# Designing a nanobody against CcmA

The target is the cell shape determination protein CcmA from unclassified Desulfobacteraceae.

Target sequence, possibly a single domain: MSKKKESKNLSIIDSDLKIEGKLESKGRLVIKGTVRGSIIGETIIIAEGGNVCSDAQVASITIGGSFEGDITASNELIILSTGKCSGKASCKDLVVENGGVLNADVTW

Starting nanobody, numbered sequentially along the chain: QVQLVESGGGSVQAGGSLRLSCAASGKTSNIYTYGWFRQAPGKEREGVAALIVASGNTYYADSVKGRFTVSLDNAKNTVYLQMNSLKPEDTALYYCAALKRNYGYGGYSYYKTYWGQGTQVTVSA

The two are predicted to dock like this:
């Protein structure tokens, strides 16, 4: 008997939500609102207008809004043209679109 | 293309000091971060120290804080690792790394790591 493939969940923190605490997600997480605290996740997308101040341990993170804090990305960090990233980041791959702002110390 | 060449390794007694050098050549503009890594036999490669070129900010592994100092002579494109109070557990092959910002079509940036070949440090009891 073949195994069924796992489905990937999508979580959305919409623009009027403000969350302080620990967020843990195994799927895709889209942040349009405000998050403070810590994030452990797989695929994180901070939409334009999203505002995140946290420690983040993720596989991939795409920043179209604002991030301040520490990022550990085991795969990639992408800063979109509208994105701003400050603080500290370690990542395997780093891409900054034209217009994106990287004002962070980047290490491994 | 960036080439990194380490030097300064060798054998020293515990408590001694060594200074490693890493000369960067080729297309060295837009190097964002220099780093030192080490790998002992049977262990995974680990980060030791990092230096952010623009700010001069430095970062160290806990195991070497207070004993190792990373520095940069930007005019010579040479990064150094001063290693003091050496212990036998510091024995490893030490690698220089450079994280360089590159530009693709359309003006996006991507960051690539360049590695040196390593220099051996051996600390005897």
């Amino acid at each position: 008997m073949s195994k069924k493939k796992e489905s990937k969940n999508l979580s959305i923190i919409d623009s009027d939500l403000k969350i302080e605490g620990k967020l843990e997600s195994k799927g895709r997480l889209v942040i349009k609102g405000t998050v403070r605290g810590s994030i452990i996740g797989e695929t994180i997308i901070i939409a334009e207008g999203g505002n995140v101040c946290s420690d983040a341990q993720v596989a991939s993170i795409t920043i179209g809004g604002s991030f301040e804090g520490d990022i550990t990305a085991s795969n990639e960090l992408i800063i979109l043209s509208t994105g701003k990233c400050s603080g500290k980041a370690s990542c395997k791959d780093l891409v900054v679109e034209n217009g994106g702002v990287l004002n962070a110390d980047v290490t491994w | 293309q960036v080439q990194l060449v380490e030097s300064g390794g060798g054998s020293v007694q515990a408590g001694g000091s060594l200074r490693l050098s890493c000369a960067a050549s080729g297309k060295t503009s837009n190097i964002y971060t220099y780093g030192w890594f080490r790998q002992a036999p049977g262990k995974e490669r680990e980060g030791v120290a990092a230096l952010i070129v623009a700010s001069g900010n430095t970062y160290y592994a806990d195991s070497v804080k207070g004993r190792f100092t990373v520095s940069l002579d930007n005019a010579k494109n040479t990064v150094y690792l001063q290693m003091n109070s050496l212990k036998p557990e510091d024995t490893a092959l030490y690698y220089c790394a450079a994280l360089k910002r590159n530009y693709g079509y359309g003006g996006y940036s991507y960051y690539k790591t360049y590695w040196g070949q390593g220099t051996q440090v051996t600390v005897s009891a």

Every structure and binding outcome described here is a computational prediction, not a measurement.

## Design 1: Y32N and I52F

Q: True or false: compared with the starting nanobody, Y32N in CDR1 plus I52F in CDR2 changes predicted binding very little.

A: True. Binder residue 32 stays against target V106, while its hydrogen bond moves from the backbone of target A104 to that of V106. Binder F52 reaches beyond target D105 to V106 and T107, but binder Y59 lets go of target K88 and D105. Gains and losses may cancel, and the starting nanobody remains the current lead.

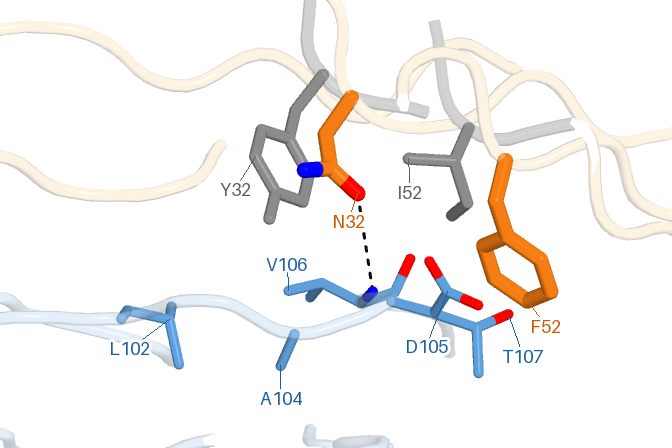
Y32N and I52F beside target A104, D105, V106 and T107, with old side chains in gray, new ones in orange and target residues in blue. Dashes in these pictures mark polar contacts in a single prediction; some don't hold up in repeat predictions, and the text doesn't count them.

## Design 2: I52K and Y108R

Q: Is binding diminished in the variant with I52K in CDR2 and Y108R in CDR3?

A: Yes, predicted binding is greatly diminished. In the current lead, binder I52 rests on target D105 and binder Y108 on target V95. With positive charges at both positions, the nanobody cannot be placed reliably, and neither mutation can be blamed alone. Both are dropped.

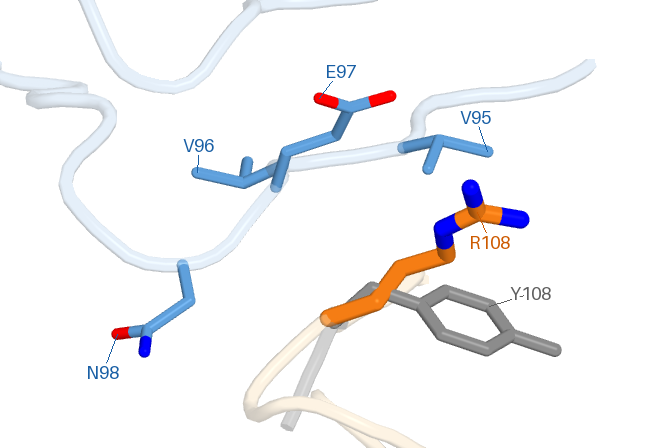
Y108R with target V95, V96, E97 and N98.

## Design 3: A50P

Q: How would A50P in CDR2 change the binder's engagement with the target?

A: It weakens predicted engagement, so alanine stays. Binder A50 only grazes target T107, whereas proline packs against it, so the contacts do not explain the loss. Proline restricts the backbone and lacks an amide hydrogen, which might disturb the nanobody's own structure.

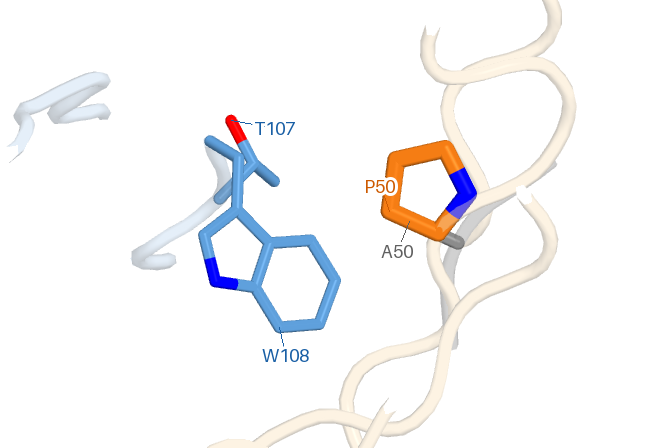
A50P near target T107 and W108.

## Design 4: Y59W

Q: Would ordering the CDR2 mutation Y59W give me a better binder than I have now?

A: No, it is predicted to be a far worse binder. Binder Y59 lies against target K88, D105 and T107 and hydrogen-bonds to D105. Tryptophan yields no dependable model of the complex, perhaps because its larger ring, lacking the hydroxyl, fits this polar patch poorly. Tyrosine stays.

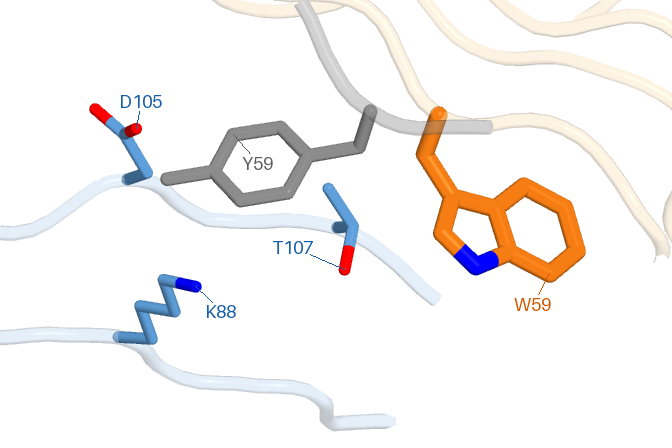
Y59W with target K88, D105 and T107.

## Design 5: A97F

Q: Statement: A97F in CDR3 would impair recognition of the target. True?

A: True, modelled recognition is severely impaired. The small binder A97 touches target W108, as do binder T33, F37, L99 and T113. With phenylalanine, no convincing bound arrangement emerges. The added ring probably takes up space the target's tryptophan needs, and the mutation is discarded.

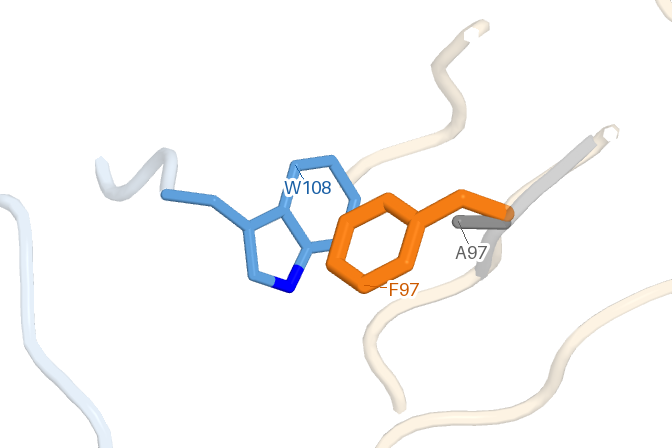
A97F beside target W108, with the variant overlaid on the earlier design's pose.

## Design 6: Y32H

Q: Tell me plainly whether Y32H in CDR1 helps or harms binding.

A: It helps, according to the prediction. Histidine keeps tyrosine's packing on target V106 and its hydrogen bond to the backbone of target A104, and adds a bond to the V106 backbone. Its ring nitrogens can donate and accept hydrogen bonds, which may suit this exposed main chain. Although binder Y108 loses contact with target V95, this design becomes the current lead.

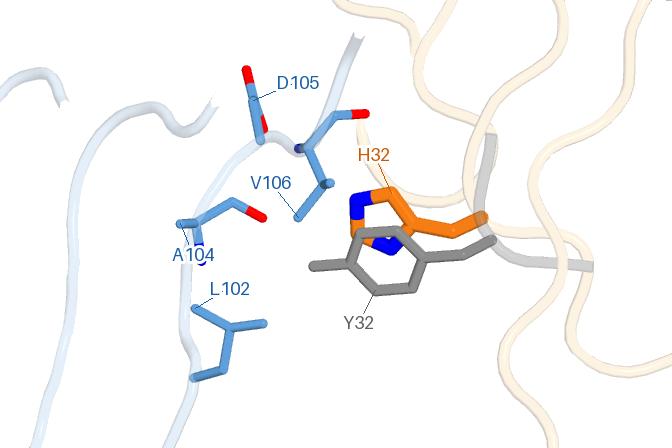
Y32H with target L102, A104, D105 and V106.

## Design 7: Y34L and Y110R

Q: True or false: compared with the current lead, Y34L in CDR1 plus Y110R in CDR3 changes binding very little.

A: False; predicted binding improves. Binder residue 34 only brushes target W108 before and after. Binder Y110 hardly reaches target L94 and V95, but arginine settles against V95, presumably using its long hydrocarbon stem. Binder Y108 also regains target V95, and binder G107 forms a backbone hydrogen bond with target N98. The new contacts lie in CDR3, but neither mutation is tested alone. Both are carried forward.

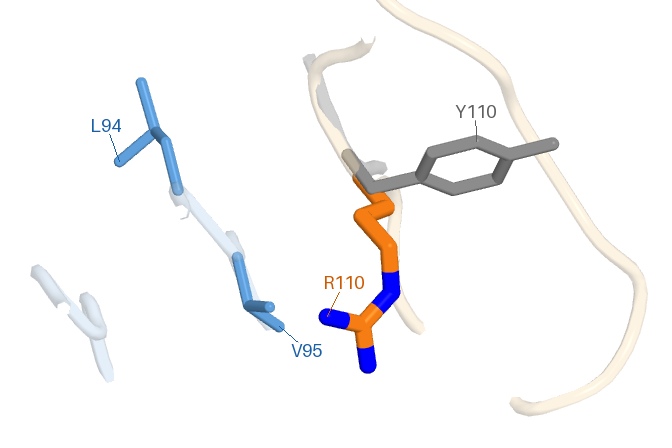
Y110R beside target L94 and V95.

## Design 8: Y111F

Q: Is binding to the target diminished in the CDR3 variant Y111F?

A: No; computed binding is enhanced. Binder residue 111 keeps its backbone hydrogen bond with target L94 and its packing on L94 and L102, and now meets target V106 too. Removing the hydroxyl probably lets the ring sit more comfortably among these nonpolar side chains. Y111F joins the current lead.

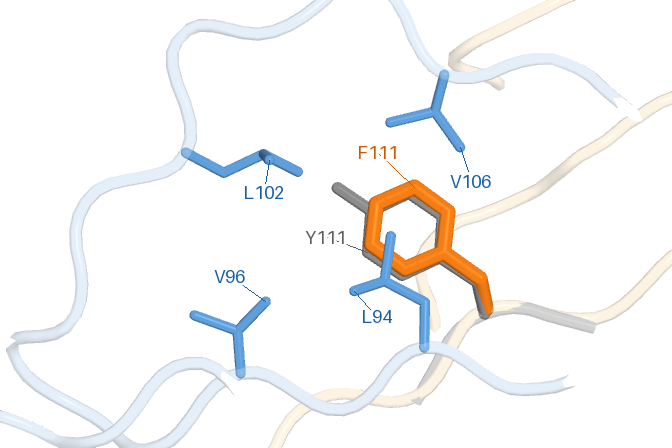
Y111F among target L94, V96, L102 and V106.

## Design 9: L34K

Q: How would L34K in CDR1 change engagement with the target?

A: It leaves predicted engagement essentially unchanged. Lysine, like leucine and tyrosine before it, makes only glancing contact with target W108. This suggests that the side chain contributes little to the interface. The current lead keeps leucine.

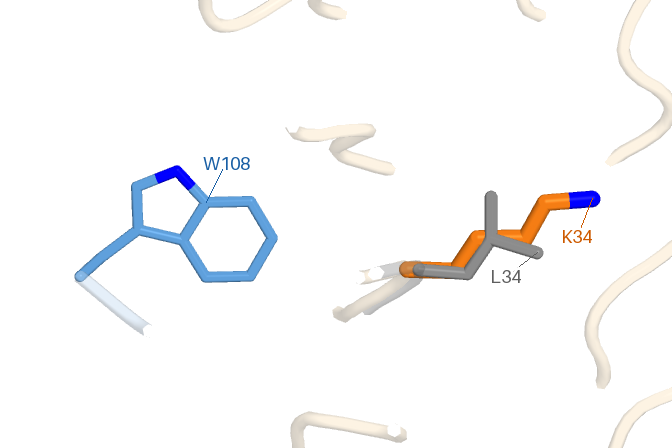
L34K near target W108.

## Design 10: R110K

Q: Would ordering R110K, in CDR3, get me a better binder?

A: No, expect a roughly equivalent one. Lysine lies against target V95 just as arginine does. Both have a long stem and a positive tip, so arginine's particular head group seems unnecessary. With nothing gained, binder R110 stays.

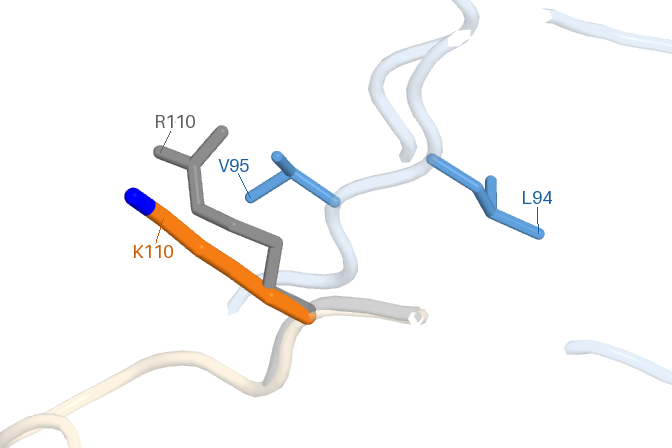
R110K with target L94 and V95.

## Design 11: I52F and F111Y

Q: Statement: I52F in CDR2 together with F111Y in CDR3 would impair recognition. True?

A: True, recognition is predicted to suffer. Binder F52 again spreads across target D105, V106 and T107, but binder residues 32 and 111 both lose target V106, and binder Y59 loses target K88. Undoing the favorable Y111F plausibly contributes, though the share due to I52F cannot be separated. Neither mutation is kept.

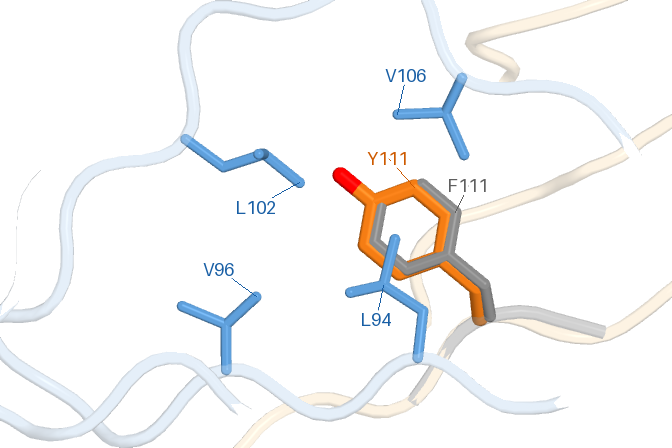
F111Y among target L94, V96, L102 and V106.

## Design 12: G107R

Q: Plainly, does G107R in CDR3 help or harm binding?

A: Neither, really, in the prediction. Binder residue 107 hydrogen-bonds to target N98 backbone to backbone, whether it is glycine or arginine. That bond needs no particular side chain, which may explain why so large a change is tolerated. Glycine is retained.

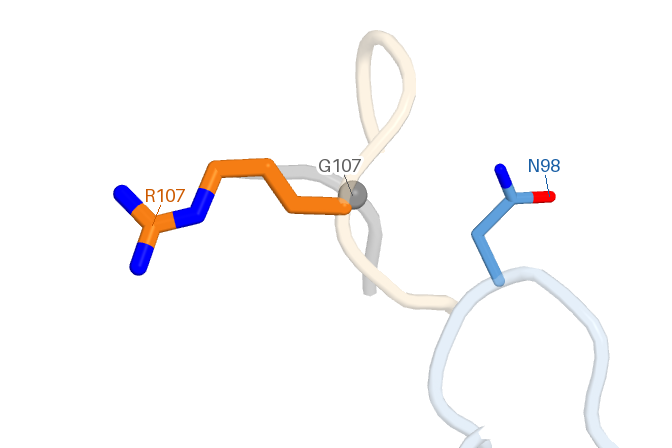
G107R beside target N98.

## Design 13: Y108S and S109Y

Q: True or false: the CDR3 pair Y108S and S109Y changes binding very little relative to the current lead.

A: True, as modelled. Serine at binder position 108 gives up target V95, keeps E97 and hydrogen-bonds to the N98 backbone. Tyrosine at binder position 109 preserves the backbone bond with target V96 and adds packing there. Meanwhile binder R101 loses target V96, and binder G106 replaces G107 in bonding to target N98. The exchanges appear to balance, and the current lead stands.

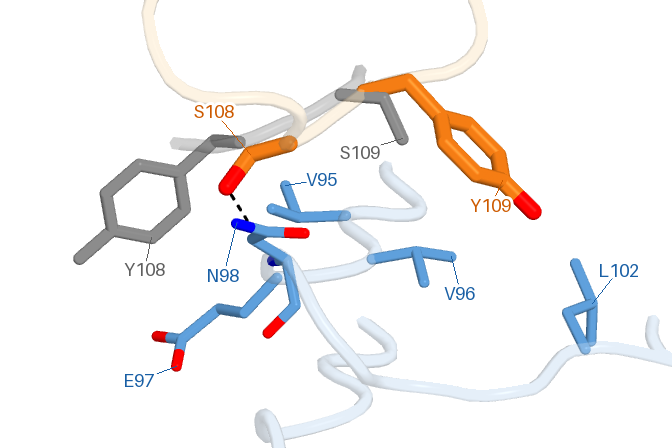
Y108S and S109Y along target V95, V96, E97 and N98.

## Design 14: R101D

Q: Is binding diminished in the R101D variant of CDR3?

A: Yes, predicted binding is sharply diminished. Binder R101 rests on target V96, whereas aspartate finds no consistent contact with the target. It may be too short to reach, and reversing the charge could also unsettle the loop. Arginine stays.

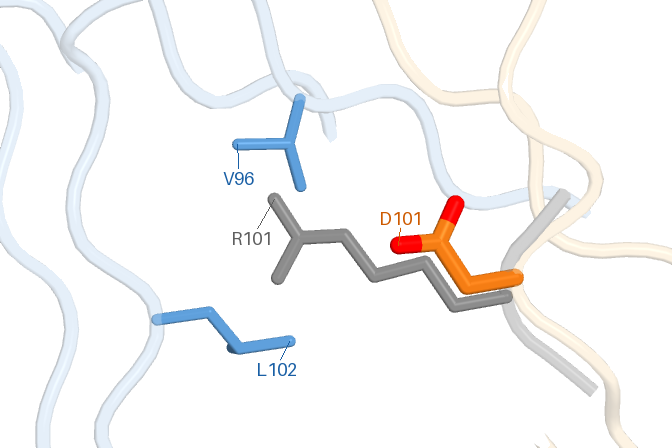
R101D with target V96 and L102.

## Design 15: H32S

Q: How would H32S in CDR1 change the binder's engagement?

A: It greatly weakens predicted engagement. Binder H32 bridges the backbones of target A104 and V106, while the serine variant has no trustworthy placement. Tyrosine, asparagine and histidine all pack on target V106 while bonding to the nearby backbone, and serine may be too small to do the same. Histidine is kept.

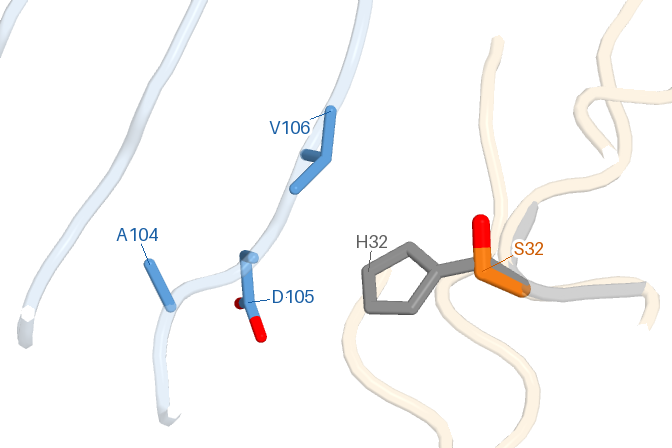
H32S beside target A104, D105 and V106, with the variant overlaid on the earlier design's pose.

## Design 16: G35W

Q: Would ordering G35W, in CDR1, give me a better binder than the current lead?

A: No, the prediction is a much worse binder. Binder G35 scarcely meets target W108. Tryptophan does pack against it, but the nanobody shifts: binder T33 and A97 lose their packing on target W108, and binder H32 loses its bond to the target V106 backbone. The added bulk seems to displace a better arrangement, so glycine stays.

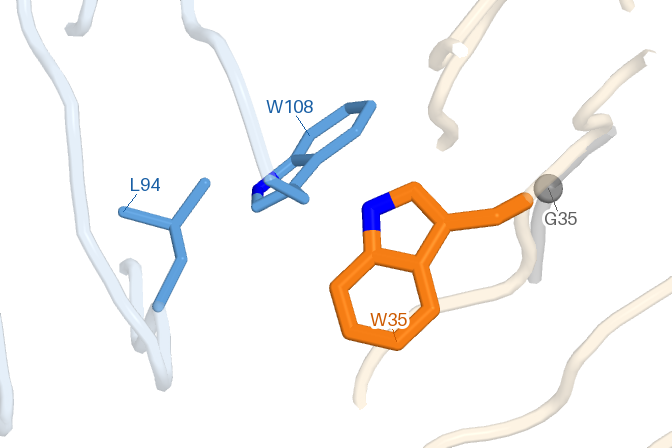
G35W with target L94 and W108, the earlier binder overlaid on the variant's pose.

## What this target wants from a binder

The best design overall is design 8, carrying Y32H, Y34L, Y110R and Y111F. Its predicted binding is far better than the starting nanobody's, and its interface is modelled with confidence.

Final sequence: QVQLVESGGGSVQAGGSLRLSCAASGKTSNIHTLGWFRQAPGKEREGVAALIVASGNTYYADSVKGRFTVSLDNAKNTVYLQMNSLKPEDTALYYCAALKRNYGYGGYSRFKTYWGQGTQVTVSA

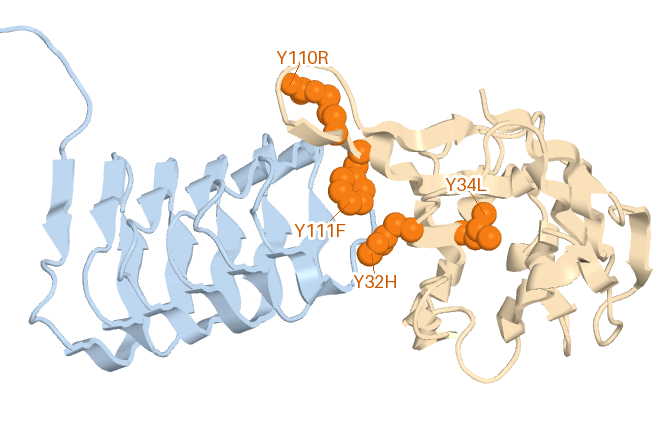
The whole final complex, with the target in pale blue, the binder in pale orange and side chains that differ from the start as orange spheres.

The predictions favor a binder that combines hydrogen bonds to the target's backbone with packing on its nonpolar side chains. Binder F111, S109 and G107 pair with the backbone of target L94, V96 and N98, while binder H32 and T33 hold the backbone around target A104 and V106. Histidine is the best residue tried at binder position 32, and phenylalanine is preferred to tyrosine at 111.

They also favor keeping binder R101 against target V96, a long side chain such as arginine or lysine at binder position 110 against target V95, and binder Y59 on the polar patch around target D105. Target W108 appears to need room among binder T33, F37, A97, L99 and T113, so binder positions 35 and 97 are best kept small.

Binder positions 34 and 107 tolerate the changes tried, as does the swapped pair at 108 and 109. The predictions argue against proline at binder position 50, tryptophan at 59, serine at 32, aspartate at 101, the I52K and Y108R combination, and bulky rings that crowd target W108.